Designing a nanobody against Cas2

The target is the CRISPR-associated endoribonuclease Cas2 from Eubacteriales.

Target sequence: MRVIVFFDLPVLTESNRREYRTFRKFLIKSGFMMVQESVYCKLAQNSSVADIVVDNIKKNKPPEGLVQVLRVTEKQYNKMDFIVGEIIYVQ

Starting nanobody, numbered sequentially along the chain: QVQLVESGGGLVQAGGSLRLSCAASGFTISDYDTWWYRQAPGKEREWVAAISSDGGETWYADSVKGRFTISRDNAKNTVYLQMNSLKPEDTAVYYCNVDVEYSPGKFRQYWGQGTQVTVSA

This is the structural model for those sequences.
């Protein structure tokens, strides 16, 4: 099971940018990988683990903006089409 | 051209030590947060250690805390991962990653090719 986080947070003020970096770093330290800009994904072994992951996000929510969480099965995730581009590791 | 090159991997017995290096070229590594990740066969890539751009803060995953130490040598443009008390479960390809905020709220992650660490029982 995959937990996918989508967010759109304000960045106009220094406080906005600080809260953006705080939330993003929380996701990375929680084991999320960046799959594209403002889209982060974590593997959860089962639905119970996914519930814990989502609860932890709720406890660390940023003060404003939009944060969405979607759960998908591994089968659904592995069916993702890459219409243009692919995940590239810059060396 | 931005490039990260990991080195220092190898085969080591359990309880042994290795020191990994991440040498940067084309940019100044101390301008950015640097992360070490690892990926074992059949597993997802996971972070293990990080050092902040100013060097004042370091972070460790619970699985390596107390055993691994991240450091940076700015004169050599290089970040290190000292791995002590190695266990078979530490066996993985180790990647360094530089996390660049190129515009407010816009991030790009640069990855090296990785270095293999194998810990035998």
């Amino acid at each position: 099971m995959r937990v996918i986080v989508f967010f759109d947070l304000p960045v106009l003020t220094e406080s906005n940018r600080r809260e953006y970096r705080t939330f993003r770093k929380f996701l990375i330290k929680s084991g999320f990988m960046m799959v594209q800009e403002s889209v982060y994904c974590k593997l959860a072994q089962n639905s119970s683990v996914a519930d814990i992951v989502v609860d932890n996000i709720k406890k660390n929510k940023p003060p404003e903006g939009l944060v969405q969480v979607l759960r998908v099965t591994e089968k659904q995730y592995n069916k993702m089409d890459f219409i243009v581009g692919e995940i590239i590791y810059v060396q | 051209q931005v490039q990260l090159v990991e080195s220092g991997g190898g085969l080591v017995q359990a309880g042994g030590s290795l020191r990994l290096s991440c040498a940067a070229s084309g940019f100044t590594i101390s301008d950015y947060d640097t992360w070490w990740y690892r990926q074992a066969p059949g597993k997802e890539r996971e972070w293990v250690a990080a050092i902040s751009s100013d060097g004042g803060e370091t972070w460790y995953a619970d699985s390596v805390k107390g055993r691994f130490t991240i450091s940076r040598d700015n004169a050599k443009n290089t970040v290190y991962l000292q791995m002590n008390s190695l266990k078979p479960e530490d066996t993985a390809v180790y990647y360094c990653n530089v996390d660049v905020e190129y515009s407010p709220g816009k991030f790009r992650q640069y990855w090296g090719q990785g270095t293999q660490v194998t810990v035998s029982a």

All structures and binding outcomes here are computed predictions, untested by experiment.

1. Is the nanobody predicted to bind more strongly with aspartate in place of Trp59 and glutamine in place of Glu101? Result: No, it is a far weaker binder in the prediction. In the starting design, Trp59 in the CDR2 loop rests against target Lys29, and Glu101 in CDR3 forms a salt bridge with target Arg21. The mutant gives up both an aromatic surface and that charge pair, and cannot be placed reliably on the target. Either loss could be responsible. The starting design remains the current lead.

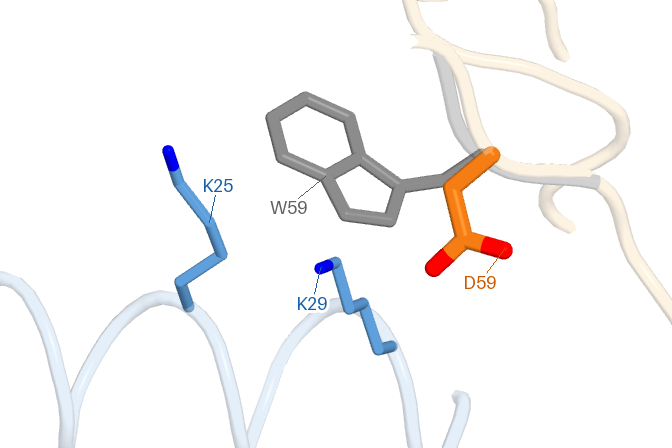
Aspartate in place of Trp59, overlaid on the earlier pose near target Lys25 and Lys29, with the old side chain gray, the new one orange and target residues blue. In every panel, a dashed line is a polar contact in that particular model; the text counts only contacts that most of the models share.

2. Do glutamate in place of Trp59 and glycine in place of Tyr110 weaken predicted binding? Result: Yes, severely. No dependable binding arrangement emerges. Glutamate could in principle pair with target Lys29, but it lacks the broad ring that lay against that lysine. Tyr110 in CDR3 has no consistent target contact, though glycine there may loosen the loop.

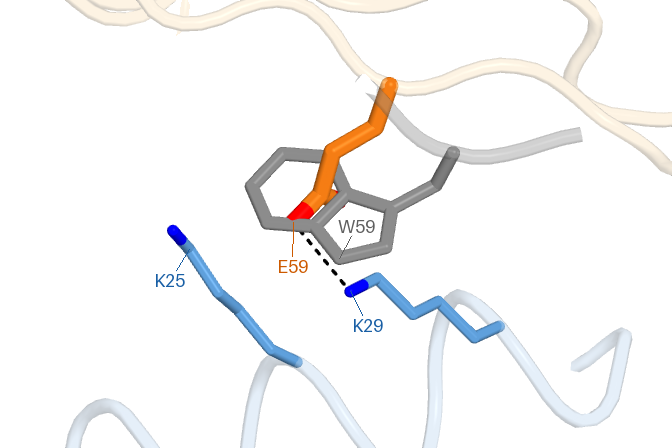
Glutamate in place of Trp59, beside target Lys25 and Lys29.

3. Do asparagine in place of Gly105, arginine in place of Lys106 and glutamate in place of Phe107 weaken the interaction with the target? Result: Yes, the modelled interaction is much weaker. In the current lead's CDR3, Gly105 makes a backbone hydrogen bond to target Tyr20, and Lys106 leans on target Glu37. Phe107 lies against target Tyr20 and Arg24 and makes a backbone hydrogen bond to Glu37. The mutant's position is uncertain. Losing the ring is one plausible cause, inseparable here from the other substitutions.

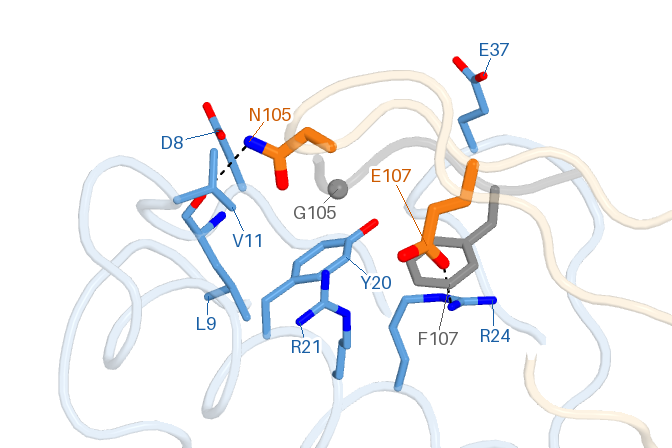
Glutamate in place of Phe107 and asparagine in place of Gly105, near target Tyr20, Arg21, Arg24 and Glu37.

4. Is the mutant with glutamate in place of Asp33 and lysine in place of Pro104 a stronger binder? Result: No, it is predicted to be much weaker. Asp33 in CDR1 forms a salt bridge with target Lys25, while Pro104 in CDR3 touches target Val11 and Arg17. The mutant has no well-defined fit. Glutamate keeps the charge but lengthens the reach, and lysine may both relax the loop and repel target Arg17.

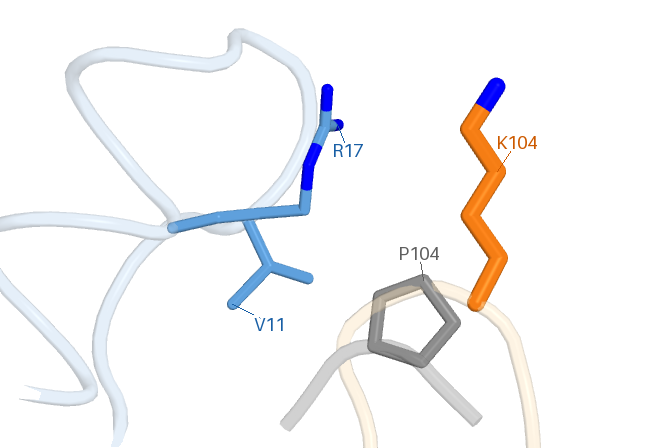
Lysine in place of Pro104, beside target Val11 and Arg17.

5. Do isoleucine in place of Gly105, arginine in place of Lys106 and lysine in place of Tyr110 weaken binding? Result: Yes, computed binding falls sharply. The earlier contacts with target Tyr20 and Glu37 can no longer be assigned with confidence. Isoleucine branches close to the backbone and may strain CDR3, while an extra positive charge may suit this lysine- and arginine-rich site poorly.

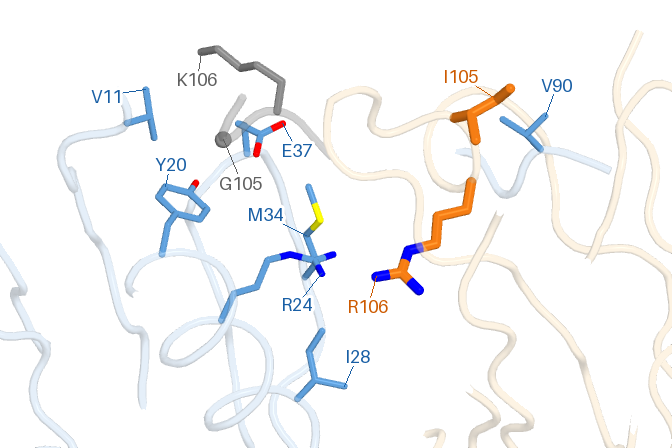
Isoleucine in place of Gly105 and arginine in place of Lys106, overlaid on the earlier pose near target Val11, Tyr20 and Glu37.

6. Is the interaction weakened by proline in place of Asp99, glycine in place of Glu101 and tyrosine in place of Gly105? Result: Yes, it is expected to weaken greatly. Asp99 and Glu101 pair with Arg24 and Arg21, respectively, on a helical stretch of the target. Both acids disappear, and no convincing complex is found. Proline and the bulky tyrosine may also reshape CDR3.

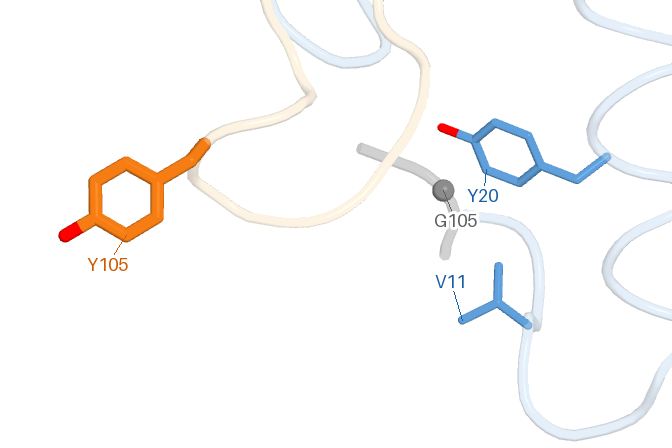
Tyrosine in place of Gly105, overlaid on the earlier pose near target Val11 and Tyr20.

7. Do aspartate in place of Ser103 and arginine in place of Pro104 make a stronger binder? Result: No, the prediction is for a far weaker one. Ser103 in CDR3 has no regular partner, but Pro104 meets target Val11 and Arg17. How the mutant would sit is unclear. As in mutant 4, a flexible, positive residue replaces proline near a target arginine, suggesting repulsion or lost loop shape, though neither mutant isolates that substitution.

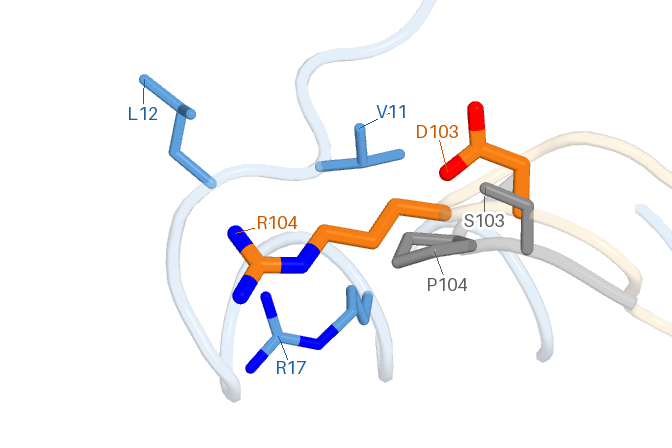
Arginine in place of Pro104 and aspartate in place of Ser103, near target Val11, Leu12 and Arg17.

8. Do glutamate in place of Trp35 and aspartate in place of Trp59 weaken binding? Result: Yes, predicted binding drops steeply. Trp35 in CDR1 covers target Lys25, Ile28 and Lys29, and Trp59 also meets Lys29. With acids at both positions, the nanobody finds no reliable seat. Opposite charge appears to be a poor replacement for rings that cover isoleucine and the hydrocarbon stems of the lysines.

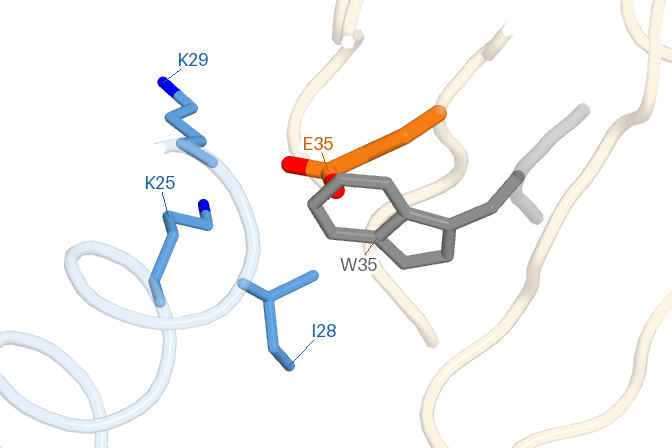
Glutamate in place of Trp35, beside target Lys25, Ile28 and Lys29.

9. Do leucine in place of Gly105 and histidine in place of Lys106 weaken the interaction? Result: No, the modelled interaction tightens. Leucine trades glycine's backbone hydrogen bond to target Tyr20 for packing against target Val11, Arg17, Tyr20 and Arg21. His106 only grazes target Glu37. Binder Pro104 loses target Val11 and Arg17, and framework Arg45 loses target Met33. Leucine's nonpolar coverage may outweigh these losses, although histidine could contribute. This mutant becomes the current lead.

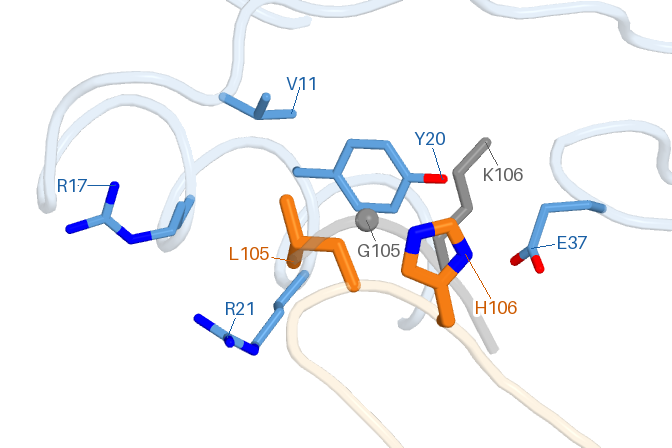
Leucine in place of Gly105 and histidine in place of Lys106, near target Val11, Arg17, Tyr20, Arg21 and Glu37.

10. Is the mutant with proline in place of Ser52 and tryptophan in place of Phe107 a stronger binder? Result: No, it is predicted to be weaker. In the current lead, Phe107 rests on target Arg24 and makes a backbone hydrogen bond to Glu37. Tryptophan spreads across target Tyr20, Arg21, Arg24 and Met34 but lacks that bond, and binder Trp35 loses target Lys29. Position 52 has no steady target contact either way, so proline may act by distorting CDR2.

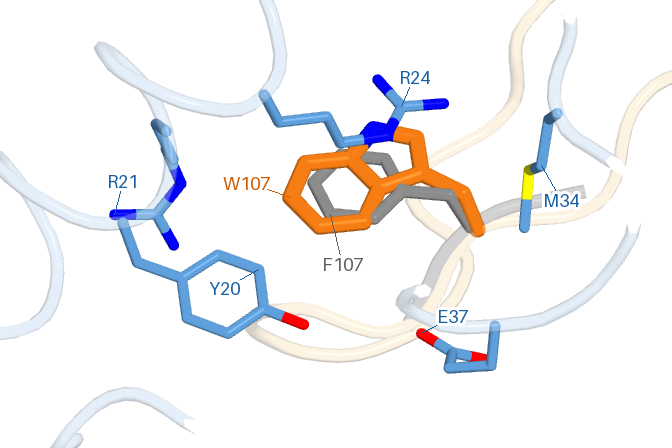
Tryptophan in place of Phe107, among target Tyr20, Arg21, Arg24, Met34 and Glu37.

11. Do aspartate in place of Glu57 and tryptophan in place of Phe107 weaken predicted binding? Result: Yes, they do. Tryptophan adds target Tyr20 and Arg21 to the Arg24 contact and keeps the backbone bond to Glu37. Neither acid at CDR2 position 57 engages the target consistently. The contacts do not explain the decline.

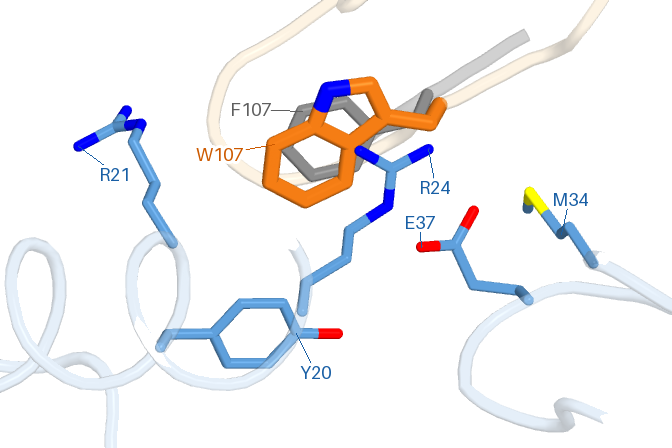
Tryptophan in place of Phe107, beside target Tyr20, Arg21, Arg24, Met34 and Glu37.

12. Is the interaction weakened by glutamate in place of Asp33, tyrosine in place of Pro104 and arginine in place of Phe107? Result: Yes, the computed interaction is far weaker. Pro104 only brushes target Arg21 in the current lead, but Asp33 pairs with target Lys25 and Phe107 lies on target Arg24. The mutant's contacts are unresolved. Arginine may repel target Arg24, and the longer acid, shared with mutant 4, may fit poorly.

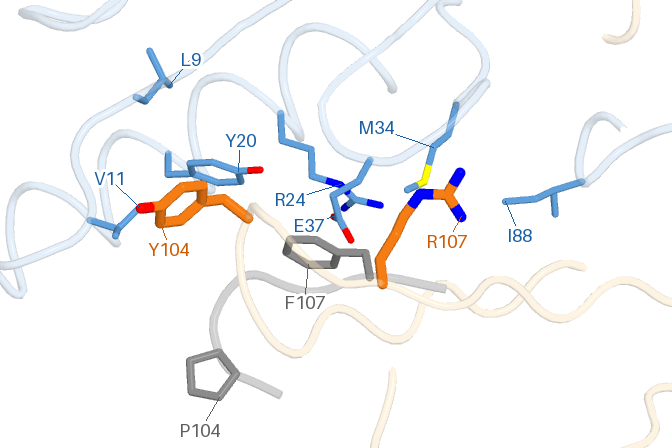
Arginine in place of Phe107 and tyrosine in place of Pro104, overlaid on the earlier pose near target Val11, Tyr20, Arg24 and Glu37.

13. Do tryptophan in place of Glu101, tyrosine in place of Leu105 and asparagine in place of His106 make a stronger binder? Result: No, a much weaker one is expected. His106 has little contact to lose, but the mutant gives up the salt bridge to target Arg21 and the leucine packed beside it. No trustworthy placement results, perhaps because the charge is missing or because the new rings crowd the helix.

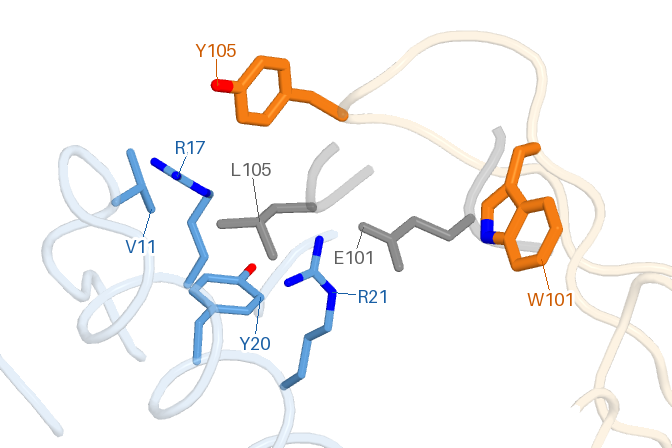
Tyrosine in place of Leu105 and tryptophan in place of Glu101, overlaid on the earlier pose near target Val11, Arg17, Tyr20 and Arg21.

14. Do tryptophan in place of Phe107 and isoleucine in place of Arg108 weaken binding? Result: Yes, modelled binding weakens. Tryptophan makes the same contacts as in mutant 11, and position 108 has no steady partner before or after. Binder Leu105 loses target Arg17 and Arg21, while binder Pro104 regains target Val11 and Arg17, and binder Glu101 adds packing against Arg21. This suggests a shift in CDR3 that may cost more than it gains.

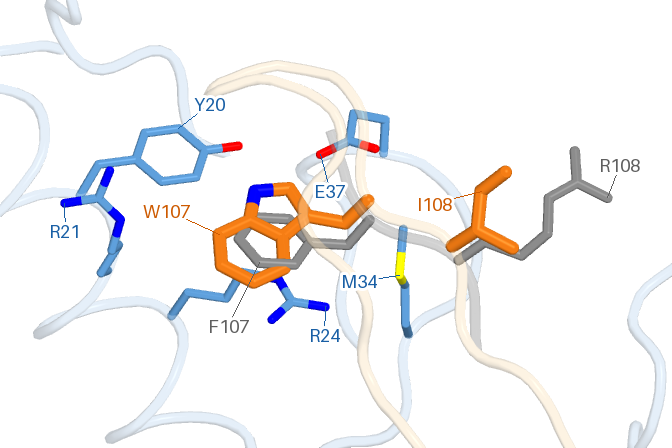
Tryptophan in place of Phe107 and isoleucine in place of Arg108, with target Tyr20, Arg21, Arg24, Met34 and Glu37.

15. Do aspartate in place of Trp59 and serine in place of Leu105 weaken the interaction? Result: Yes, the predicted interaction weakens. Aspartate still touches target Lys29 and adds a salt bridge, but framework Trp47 loses its hydrogen bond to that lysine's backbone. Serine keeps target Val11 and Tyr20, adding a backbone bond to the latter, but gives up Arg17 and Arg21. Binder Arg45, Glu101 and Pro104 gain packing on target Met33, Arg21 and Arg17, respectively. These gains apparently cannot repay the lost nonpolar bulk.

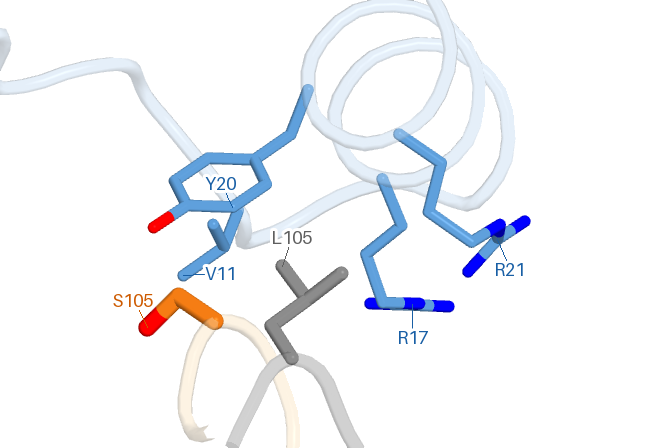
Serine in place of Leu105, near target Val11, Arg17, Tyr20 and Arg21.

16. Is the mutant with serine in place of Glu101 and phenylalanine in place of Leu105 a stronger binder? Result: No, it is computed to be far weaker. Serine cannot keep the salt bridge to target Arg21, and a rigid ring may not fit where leucine does. The complex is poorly defined. Every mutant so far that replaces Glu101 fares very badly, which implicates this acid, although it never changes alone.

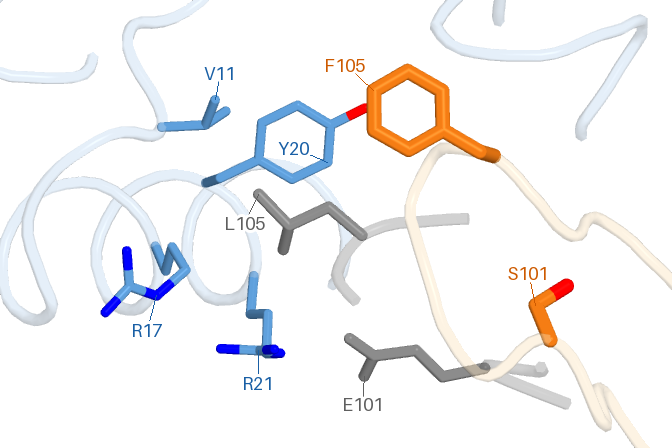
Phenylalanine in place of Leu105 and serine in place of Glu101, overlaid on the earlier pose near target Val11, Arg17, Tyr20 and Arg21.

17. Do isoleucine in place of Thr58, glutamate in place of Ser103 and tryptophan in place of Phe107 weaken binding? Result: No, they strengthen predicted binding. Tryptophan extends the packing from target Arg24 to Tyr20, Arg21 and Met34 while retaining the backbone bond to Glu37. Mutants 10, 11 and 14 each lack either that bond or tryptophan's Met34 contact, so having both may matter. Positions 58 in CDR2 and 103 in CDR3 make no lasting target contact before or after, but may help through loop shape or, for glutamate, attraction to the positive surface. All three substitutions pass into the current lead.

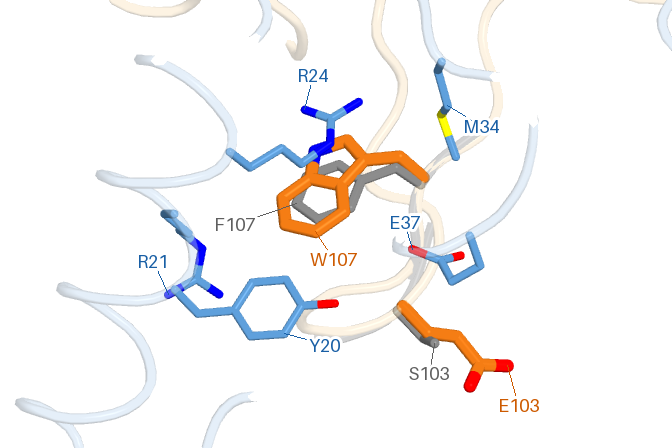
Tryptophan in place of Phe107 and glutamate in place of Ser103, with target Tyr20, Arg21, Arg24, Met34 and Glu37.

18. Do phenylalanine in place of Ser52, glycine in place of Leu105 and lysine in place of His106 weaken the interaction? Result: No, the modelled interaction is essentially unaffected. Glycine exchanges leucine's packing for the backbone bond to target Tyr20, and lysine, like histidine, scarcely reaches target Glu37. Binder Phe52 and Trp59 now meet target Lys25, which loses its contacts with binder Asp33 and Trp35. Binder Arg45 and Pro104 regain target Met33 and Val11, respectively. Gains and losses seem to balance, and the current lead is kept.

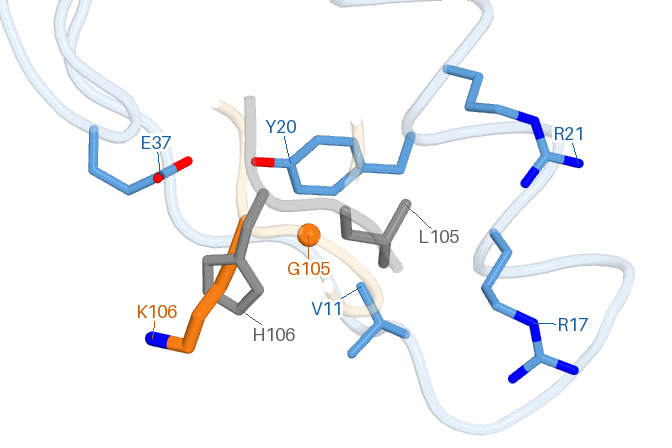
Glycine in place of Leu105 and lysine in place of His106, near target Val11, Arg17, Tyr20, Arg21 and Glu37.

The best design overall is mutant 17, which differs from the start by Ile58, Glu103, Leu105, His106 and Trp107. It is predicted to bind far better than the starting nanobody, with moderate confidence in the modelled interface.

Final sequence: QVQLVESGGGLVQAGGSLRLSCAASGFTISDYDTWWYRQAPGKEREWVAAISSDGGEIWYADSVKGRFTISRDNAKNTVYLQMNSLKPEDTAVYYCNVDVEYEPLHWRQYWGQGTQVTVSA

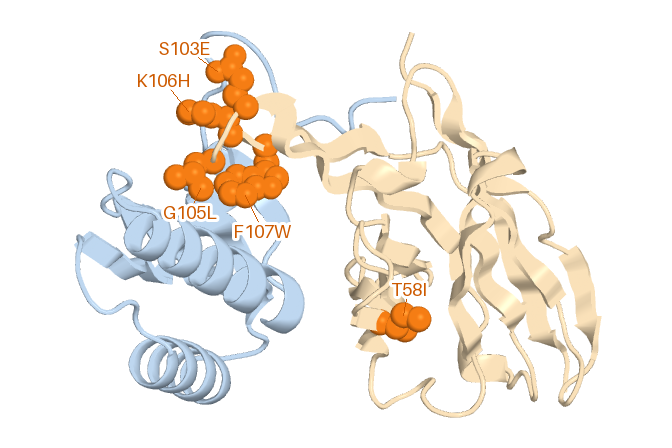
The whole final complex, with the target pale blue, the binder pale orange and side chains that differ from the start as orange spheres.

The predictions favor a binder that meets this target's positive helical face with both acids and broad nonpolar side chains. Binder Asp33, Asp99 and Glu101 pair with target Lys25, Arg24 and Arg21, respectively, while binder Trp35, Trp47 and Trp59 gather around target Lys29. Further support comes from positions never varied: binder Glu44 pairs with target Arg2, and binder Tyr37, Arg45, Gln109 and Trp111 between them cover target Met33, Met34 and Tyr89.

In CDR3, the predictions favor leucine at 105 against target Val11, Arg17, Tyr20 and Arg21, although glycine does about as well alongside binder Phe52 and Lys106. Position 107 appears to need an aromatic ring on target Arg24. Tryptophan comes out ahead only in the company of binder Ile58 and Glu103, where it reaches target Met34 and keeps the backbone bond to Glu37.

The predictions disfavor removing binder Glu101, exchanging Trp35 or Trp59 for acids, and placing a charge at 107, a positive residue at 104 or an aromatic ring at 105. Every mutant combines substitutions, so each of these preferences is an inference.